# Substitutions at the interface of a nanobody and an eL8/eL30/eS12/Gadd45 domain

## The starting complex

The starting design was a 119-residue nanobody (VHH) modelled against a ribosomal protein eL8/eL30/eS12/Gadd45 domain-containing protein from Lactobacillaceae. All structures and effects on binding described here were computed, and none was measured.

Target sequence: MINKINNKKQFLNFLGIAQGAGKIISGENTLIMKIKAHQIGFLIIAADAGQATSKKFHDKASSHKIPLNDQFTKKELSHAIGRNRIVMGLQDRGFVNHLIELNQNTKG

Starting nanobody: QVQLVESGGGLVQAGGSLRLSCAASGYTSSDINFGWYRQAPGKERELVAGIVGDDDNTYYADSVKGRFTISRDNAKNTVYLQMNSLKPEDTAVYYCAAIYQDDGYYQYWGQGTQVTVSS

Computed backbone of the complex, before any changes:
Amino acid sequence: MINKINNKKQFLNFLGIAQGAGKIISGENTLIMKIKAHQIGFLIIAADAGQATSKKFHDKASSHKIPLNDQFTKKELSHAIGRNRIVMGLQDRGFVNHLIELNQNTKG
Amino acid sequence: QVQLVESGGGLVQAGGSLRLSCAASGYTSSDINFGWYRQAPGKERELVAGIVGDDDNTYYADSVKGRFTISRDNAKNTVYLQMNSLKPEDTAVYYCAAIYQDDGYYQYWGQGTQVTVSS
């Protein structure tokens, strides 16, 4: 239980570091285009996203086999990166691999 | 205000080692995270290593795994990057950054320290 709370904080803390590198991709249309081009390796969608947006990105992630995190609210995500975001993605292979690792720990 | 001062850069032959230091001051929260970033001429800035959270969870770029180690000494408020087995492609300006996520999102950057690896 305590490790799950720390692992969620680590996920958000790493997003802050990734934002510092300028590697977080946002915008629904931009993300859909890049998903279709196989340029997104990790997706994050707010837990409190609207049903249509949530379904769209969950379906895209499933059909393209993209790892996805949906455990944080818009407020938590926006606080972590200093931007108001409902959905975001990452392309950089090193960040993607690290997020996959962290994401597994938040589930466990 | 958070202030960061990097040191330890210089010229080193390939295969050699350097230890970069980042002295940090002016923060009062455990919600501060650190990263070492680098930028070579004509290239984008990249995250080399990160240390996040109170339990010092670490991240390394694939290009430096096994060669570089990030650590921090909370008693000295200093973050380190130990760089071993240096290669010419490690040549860059290295920046320490602090990411503060307490009552808002803040980024603080040092001035950078040059690392030059000669073959």

Numbering is sequential along each chain and follows no antibody scheme. The nanobody lay across the target helix spanning Gln10 to Ala21. Its framework residues Tyr37, Arg45, Leu47 and Trp109 covered the stretch from target Ile17 to Ala21, and its Glu44 formed a salt bridge with target Lys23. CDR1 met the early part of that helix, CDR2 extended toward target Phe95 and His98, and CDR3 reached target His79 to Gly82.

Each variant was made from, and compared with, the baseline, meaning the best design up to that point. All substitutions were in the nanobody.

## CDR3 and the flanking loops

Variant 1 combined N33T in CDR1 with D102L, D103L and Y105Q in CDR3. Asn33 had rested on target Asn13 and Ile17, the Asp102 backbone had hydrogen-bonded to target His79, and Asp103 had grazed that histidine. Tyr105 had hydrogen-bonded to the target Gly16 backbone while covering Gly16, Gln19 and Ala80 to Gly82. The result was a large predicted loss, with no reliable binding mode. Glutamine may have been a poor replacement for so broad a ring, though the other substitutions could also have contributed.

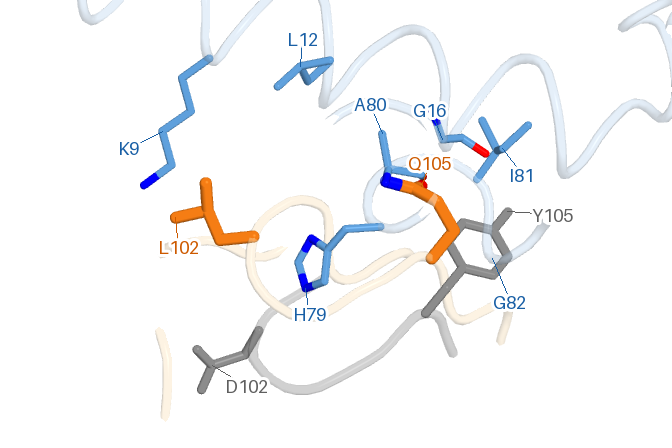
Y105Q and D102L overlaid on the baseline pose near target Gly16, His79 and Ala80, with old side chains gray, new ones orange and target residues blue. Throughout, dashed lines are the polar contacts of just the one model drawn; a bond that most other predictions lack is treated as absent in the text.

Variant 2 carried N33H, Y59W, G104L and Y105M. Besides Asn33 and Tyr105, it replaced Gly104, at the edge of target His79, and CDR2 Tyr59, which lay against target Phe14, Gly94, Phe95 and His98. It ranked far lower and could not be placed confidently. Added bulk at positions 33, 59 and 104, or the missing tyrosine at 105, could have been responsible.

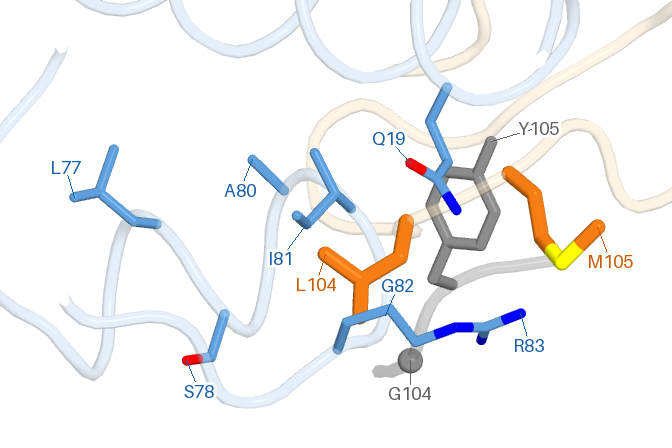
Y105M and G104L overlaid on the baseline pose near target Gln19, Ala80, Ile81 and Gly82.

In variant 3, N57D altered a CDR2 contact with target Gln10, and Q101L replaced a CDR3 glutamine hydrogen-bonded to the backbone of target Leu12 and Ala80. The pair was computed to be strongly unfavorable, leaving the pose uncertain. Leucine cannot form those side-chain bonds, but its effect was not separated from that of the new charge.

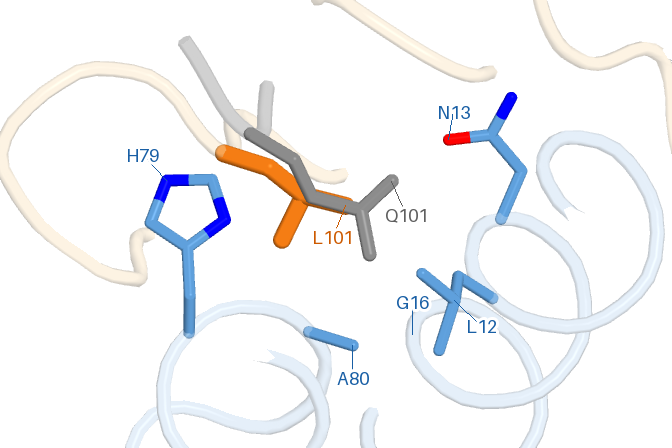
Q101L near target Leu12, His79 and Ala80.

## CDR1 and CDR2 with neighboring CDR3 positions

Variant 4 introduced I32N in CDR1 and D56T in CDR2, where neither original residue touched the target steadily. It ranked lower. The new residues also made no steady contact. Nanobody Tyr105 gained a hydrogen bond to the target Gly20 backbone, while Tyr37 and Arg45 lost their contacts with Gly20 and Asp55 lost its bond to target Gln10. Any effect was probably indirect, perhaps through loop shape.

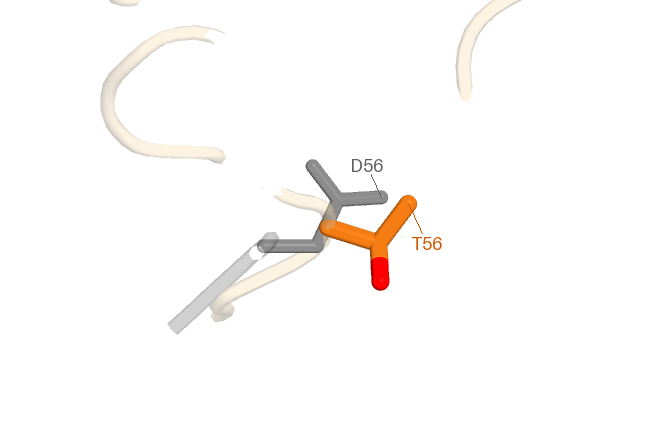
D56T, with no target residue close enough to be drawn.

Variant 5 paired D31Y with I99L. CDR1 Asp31 had formed a salt bridge with target Lys9, and CDR3 Ile99 had sat on target Gly16 and Ile17. Affinity was expected to fall sharply, and no dependable complex emerged. Leucine branches farther from the backbone than isoleucine and may have fitted the helix poorly, although the tyrosine could equally have interfered.

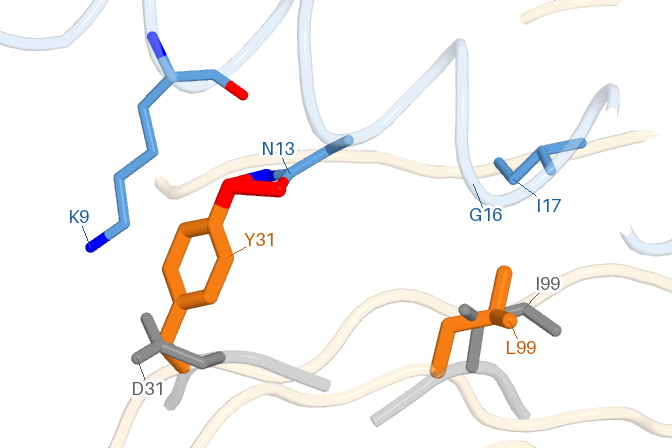
I99L and D31Y near target Lys9, Gly16 and Ile17.

The substitutions in variant 6 were F34L, T58V, Y59T and D102S. Phe34 and Thr58 had only brushed target Ile17 and His98, respectively, whereas Tyr59 covered the Phe14/Phe95 patch and Asp102 bonded to His79 through its backbone. A large predicted loss followed, without a well-defined pose. Threonine was plausibly too short to cover that patch.

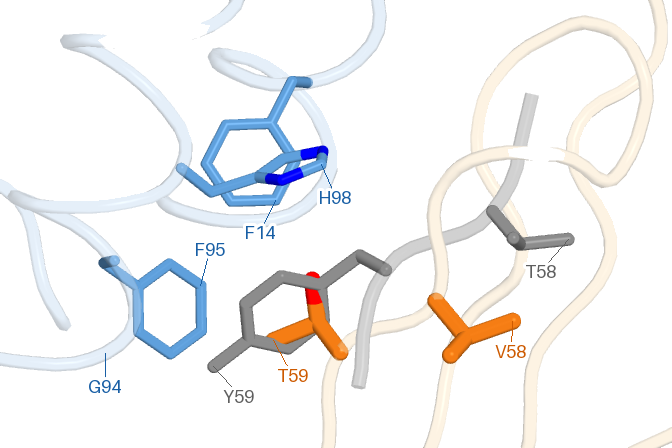
Y59T and T58V near target Phe14, Gly94, Phe95 and His98.

Variant 7 combined N57D and Q101L with Y105F and Y106K. Asn57 had met target Gln10, Gln101 and Tyr105 had bonded to the target backbone, and Tyr106 had no steady partner. It ranked far below the baseline, with no reliable pose. Because N57D and Q101L had already produced this result together, little could be inferred about the tyrosines.

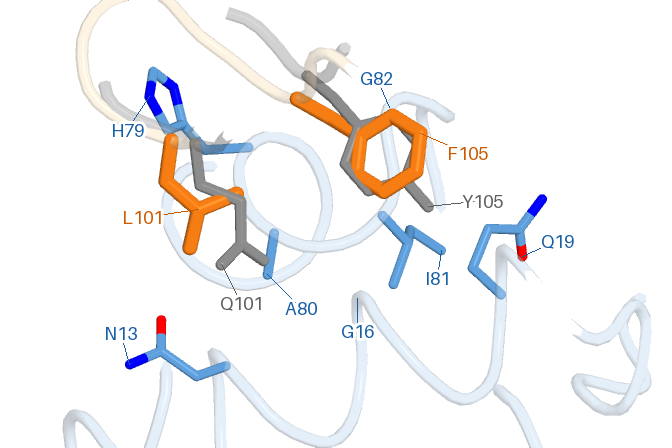
Y105F and Q101L near target Gly16, His79, Ala80 and Gly82.

Variant 8 made N33I, at the contact with target Asn13 and Ile17, and Q107Y, at a CDR3 position that skimmed target Gln19 and Gly20. These were computed to be highly unfavorable, and the binding mode was unresolved. Every replacement of Asn33 had accompanied such a loss, suggesting a need for its small polar side chain, though it was never changed alone.

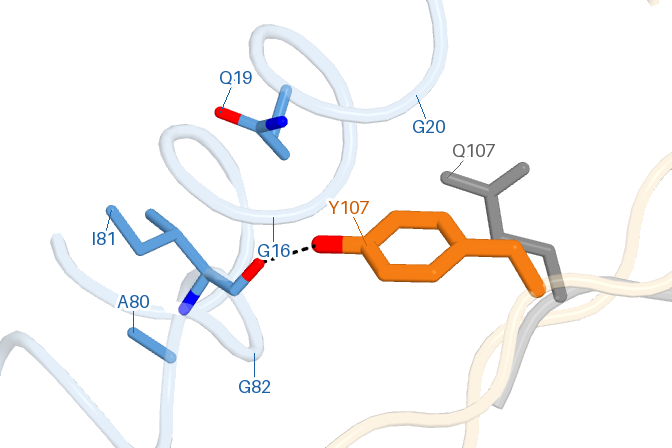
Q107Y near target Gly16, Gln19 and Gly20.

## CDR2 and the surface from Gln10 to His98

Variant 9 placed V52I, D56T, N57D and T58L in CDR2. Val52 had contacted target Asn13 and Ile17, Asp56 had no steady partner, Asn57 had leaned on Gln10, and Thr58 had grazed His98. The set was expected to enhance affinity and became the baseline. Ile52 now met target Asn13 and Phe14, Thr56 hydrogen-bonded to Gln10 as the Asp55 bond disappeared, and Asp57 hydrogen-bonded to His98. Leu58 remained peripheral, and Gln101 gained packing against target His79 and Ala80. The loop seemed to pair its polar groups better while reaching Phe14 with an added methyl group. D56T and N57D had both appeared in lower-ranked variants, so their value apparently depended on the accompanying substitutions.

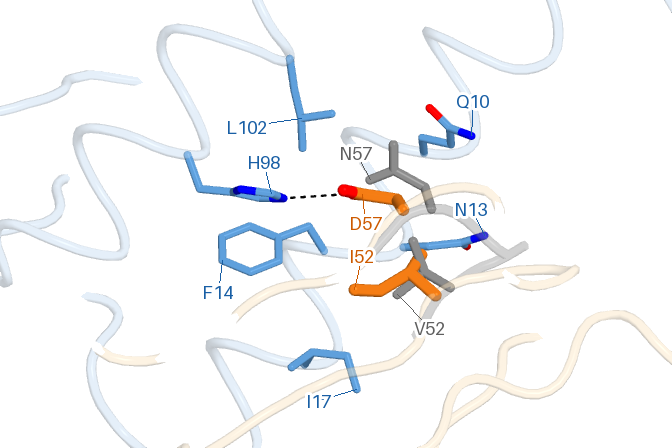
V52I and N57D near target Gln10, Asn13, Phe14 and His98.

Variant 10 carried D57H, L58Q, I99F and D102L. Asp57 had bonded to target His98, Leu58 had brushed it, Ile99 had covered Gly16 and Ile17, and the Asp102 backbone had bonded to His79. The variant ranked much lower. His57 bonded to target Gln10 and His98 and reached Leu102, Gln58 stayed marginal, and the backbone bond at position 102 survived. However, Phe99 lay on target Gly20 instead, nanobody Tyr37 lost its packing there, and Tyr59 lost target Phe95. The larger ring may have disturbed the central fit, outweighing the new peripheral contacts.

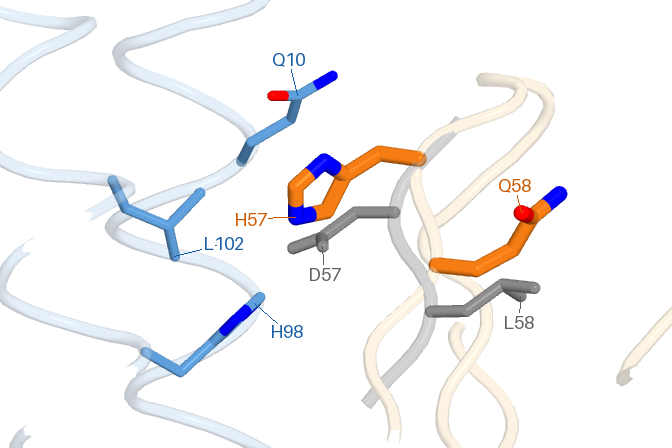
D57H and L58Q near target Gln10, His98 and Leu102.

Variant 11 comprised F34L, T56Y, Y59M and Q101S. Phe34 had grazed target Ile17, Thr56 had bonded to Gln10, Tyr59 had covered the Phe14/Phe95 patch, and Gln101 had engaged His79 and Ala80. This was computed to be unfavorable. Met59 kept the tyrosine's partners and Ser101 bonded to the His79 backbone, but Leu34 and Tyr56 made no steady contact. Although Ile52 gained packing, framework Tyr37 and Leu47 lost their contacts with target Ile17. The cost may therefore have come from a looser hold on Gln10 and the central helix.

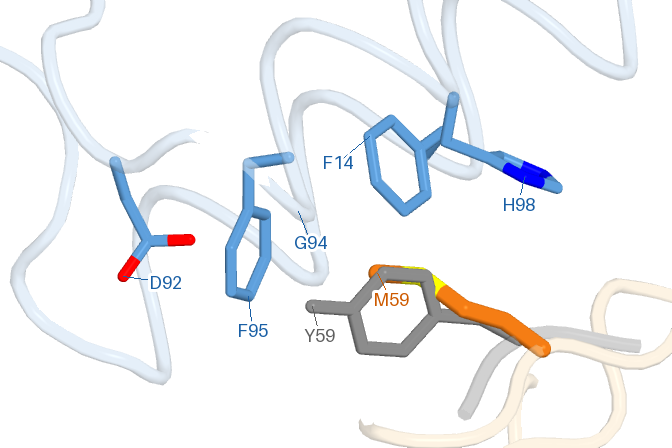
Y59M near target Phe14, Gly94, Phe95 and His98.

## CDR3 and CDR1 along the central helix

In variant 12, G35A, T56A, D102H and Y105F altered a slight contact with target Ile17, the bond to Gln10, the residue bonded to His79 and the ring over Gly16, respectively. The predicted loss was large, and no pose was well supported. Alanine at 56 and phenylalanine at 105 each lacked a hydroxyl that had apparently bonded to the target, which offered a possible explanation.

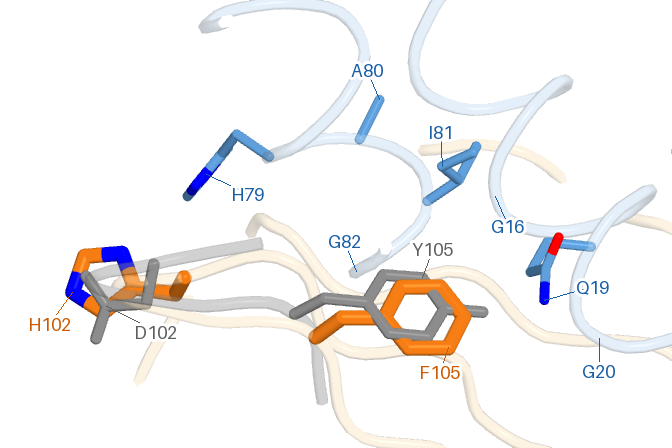
Y105F and D102H near target Gly16, His79, Ala80 and Gly82.

Variant 13 brought together D31N, Y59Q, Q101I and Y105W. The original residues had engaged target Lys9, the Phe14/Phe95 patch, His79 and Ala80, and the surface between Gly16 and Gly82, respectively. It ranked far lower and had no trustworthy pose. With so many contacts altered no cause was isolated, but the pose had been lost in every variant lacking Tyr105.

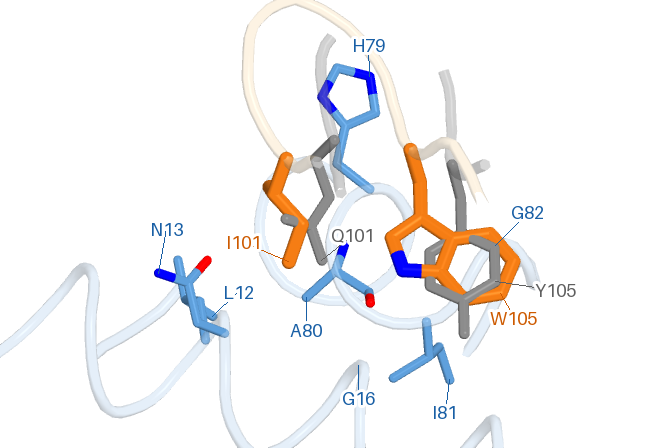
Y105W and Q101I near target Leu12, Gly16, Ala80 and Gly82.

Variant 14 joined I32N, at a position without steady contact, to Q101L, beside target His79 and Ala80. It was expected to reduce affinity. Asn32 found no steady partner, while Leu101 lay against target Asn13 and Ala80 and bonded to His79 through its backbone. Ile52 and Gly104 gained contacts, but Thr56 lost its bond to target Gln10. Leucine thus fitted in this background, though it could not reproduce the glutamine's bond to Ala80. I32N, shared with variant 4, may also have carried a cost.

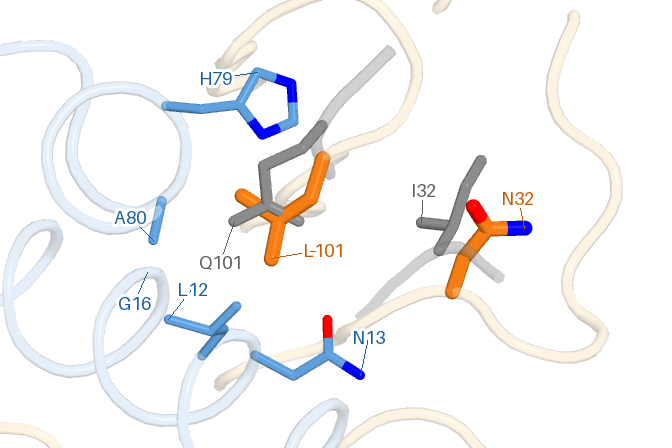
Q101L and I32N near target Asn13, His79 and Ala80.

Variant 15 made D31I and F34Y in CDR1, where Asp31 had been salt-bridged to target Lys9 and Phe34 had brushed Ile17. It gave a predicted gain and was carried forward as the baseline. Ile31 made no steady contact and Tyr34 remained marginal. Elsewhere, Ile52 gained packing on target Ile17, the Thr56 backbone bonded to Gln10, and Gln101 bonded to the Leu12 backbone while losing packing on His79. The substituted residues' own contacts did not explain the gain, which may have reflected a slight reseating of the nanobody. The salt bridge was dispensable in this combination.

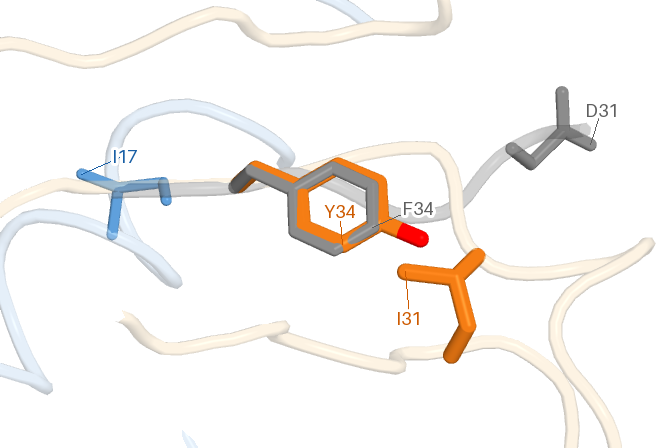
D31I and F34Y near target Ile17, with the earlier nanobody overlaid on the variant's pose.

Variant 16 contained I32S, I99F, D102R and D103Y. Ile32 had grazed target Asn13, Ile99 had rested on Gly16 and Ile17, Asp102 had bonded to His79 through its backbone, and Asp103 had skimmed His79. The combination was computed to be strongly unfavorable. Phe99 kept the isoleucine's partners and added Gly20, but Ser32, Arg102 and Tyr103 had no steady contact. CDR3 may have been displaced from His79 by the bulkier residues.

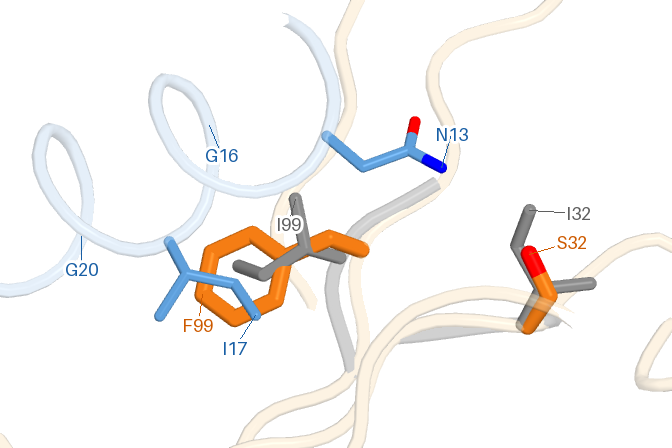
I99F and I32S near target Asn13, Gly16, Ile17 and Gly20.

## The resulting interface

The best design overall was variant 15, which carried D31I, F34Y, V52I, D56T, N57D and T58L. It ranked far higher than the starting design, and its interface was predicted with confidence.

Final nanobody: QVQLVESGGGLVQAGGSLRLSCAASGYTSSIINYGWYRQAPGKERELVAGIIGDDTDLYYADSVKGRFTISRDNAKNTVYLQMNSLKPEDTAVYYCAAIYQDDGYYQYWGQGTQVTVSS

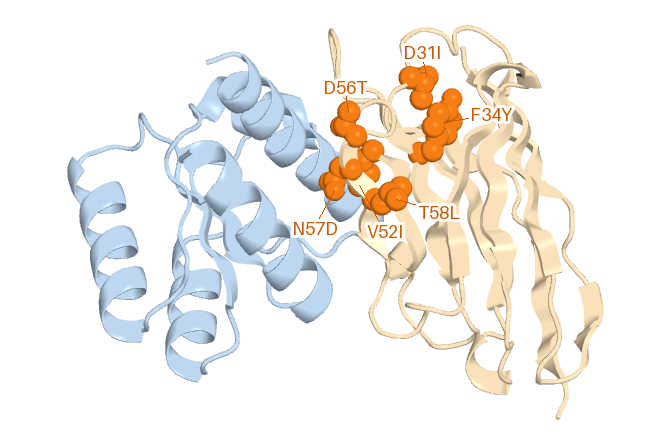
The final complex, with the target pale blue, the nanobody pale orange and side chains that differ from the start shown as orange spheres.

Since no substitution was tested alone, the preferences at individual positions were inferred. The predictions favored close coverage of target Gly16, Ile17 and Gly20, where the glycines leave the helix backbone accessible. Nanobody Tyr37, Arg45, Leu47 and Trp109 served this face, with Glu44 pairing with target Lys23, and none of them was varied. Alongside them, the predictions favored a small amide at 33, isoleucine at 99, a glutamine at 101 able to bond to the target backbone, and a tyrosine at 105 supplying both a ring and a hydroxyl.

In CDR2, they favored a branched aliphatic residue at 52, tyrosine at 59 over target Phe14 and Phe95, and short polar residues at 56 and 57 for target Gln10 and His98. A salt bridge to target Lys9 was not required. The changes to avoid, on this computed evidence, were replacing Asn33 or Tyr105, putting phenylalanine or leucine at 99, and exchanging Asp102 beside target His79, each of which appeared only in variants with large predicted losses.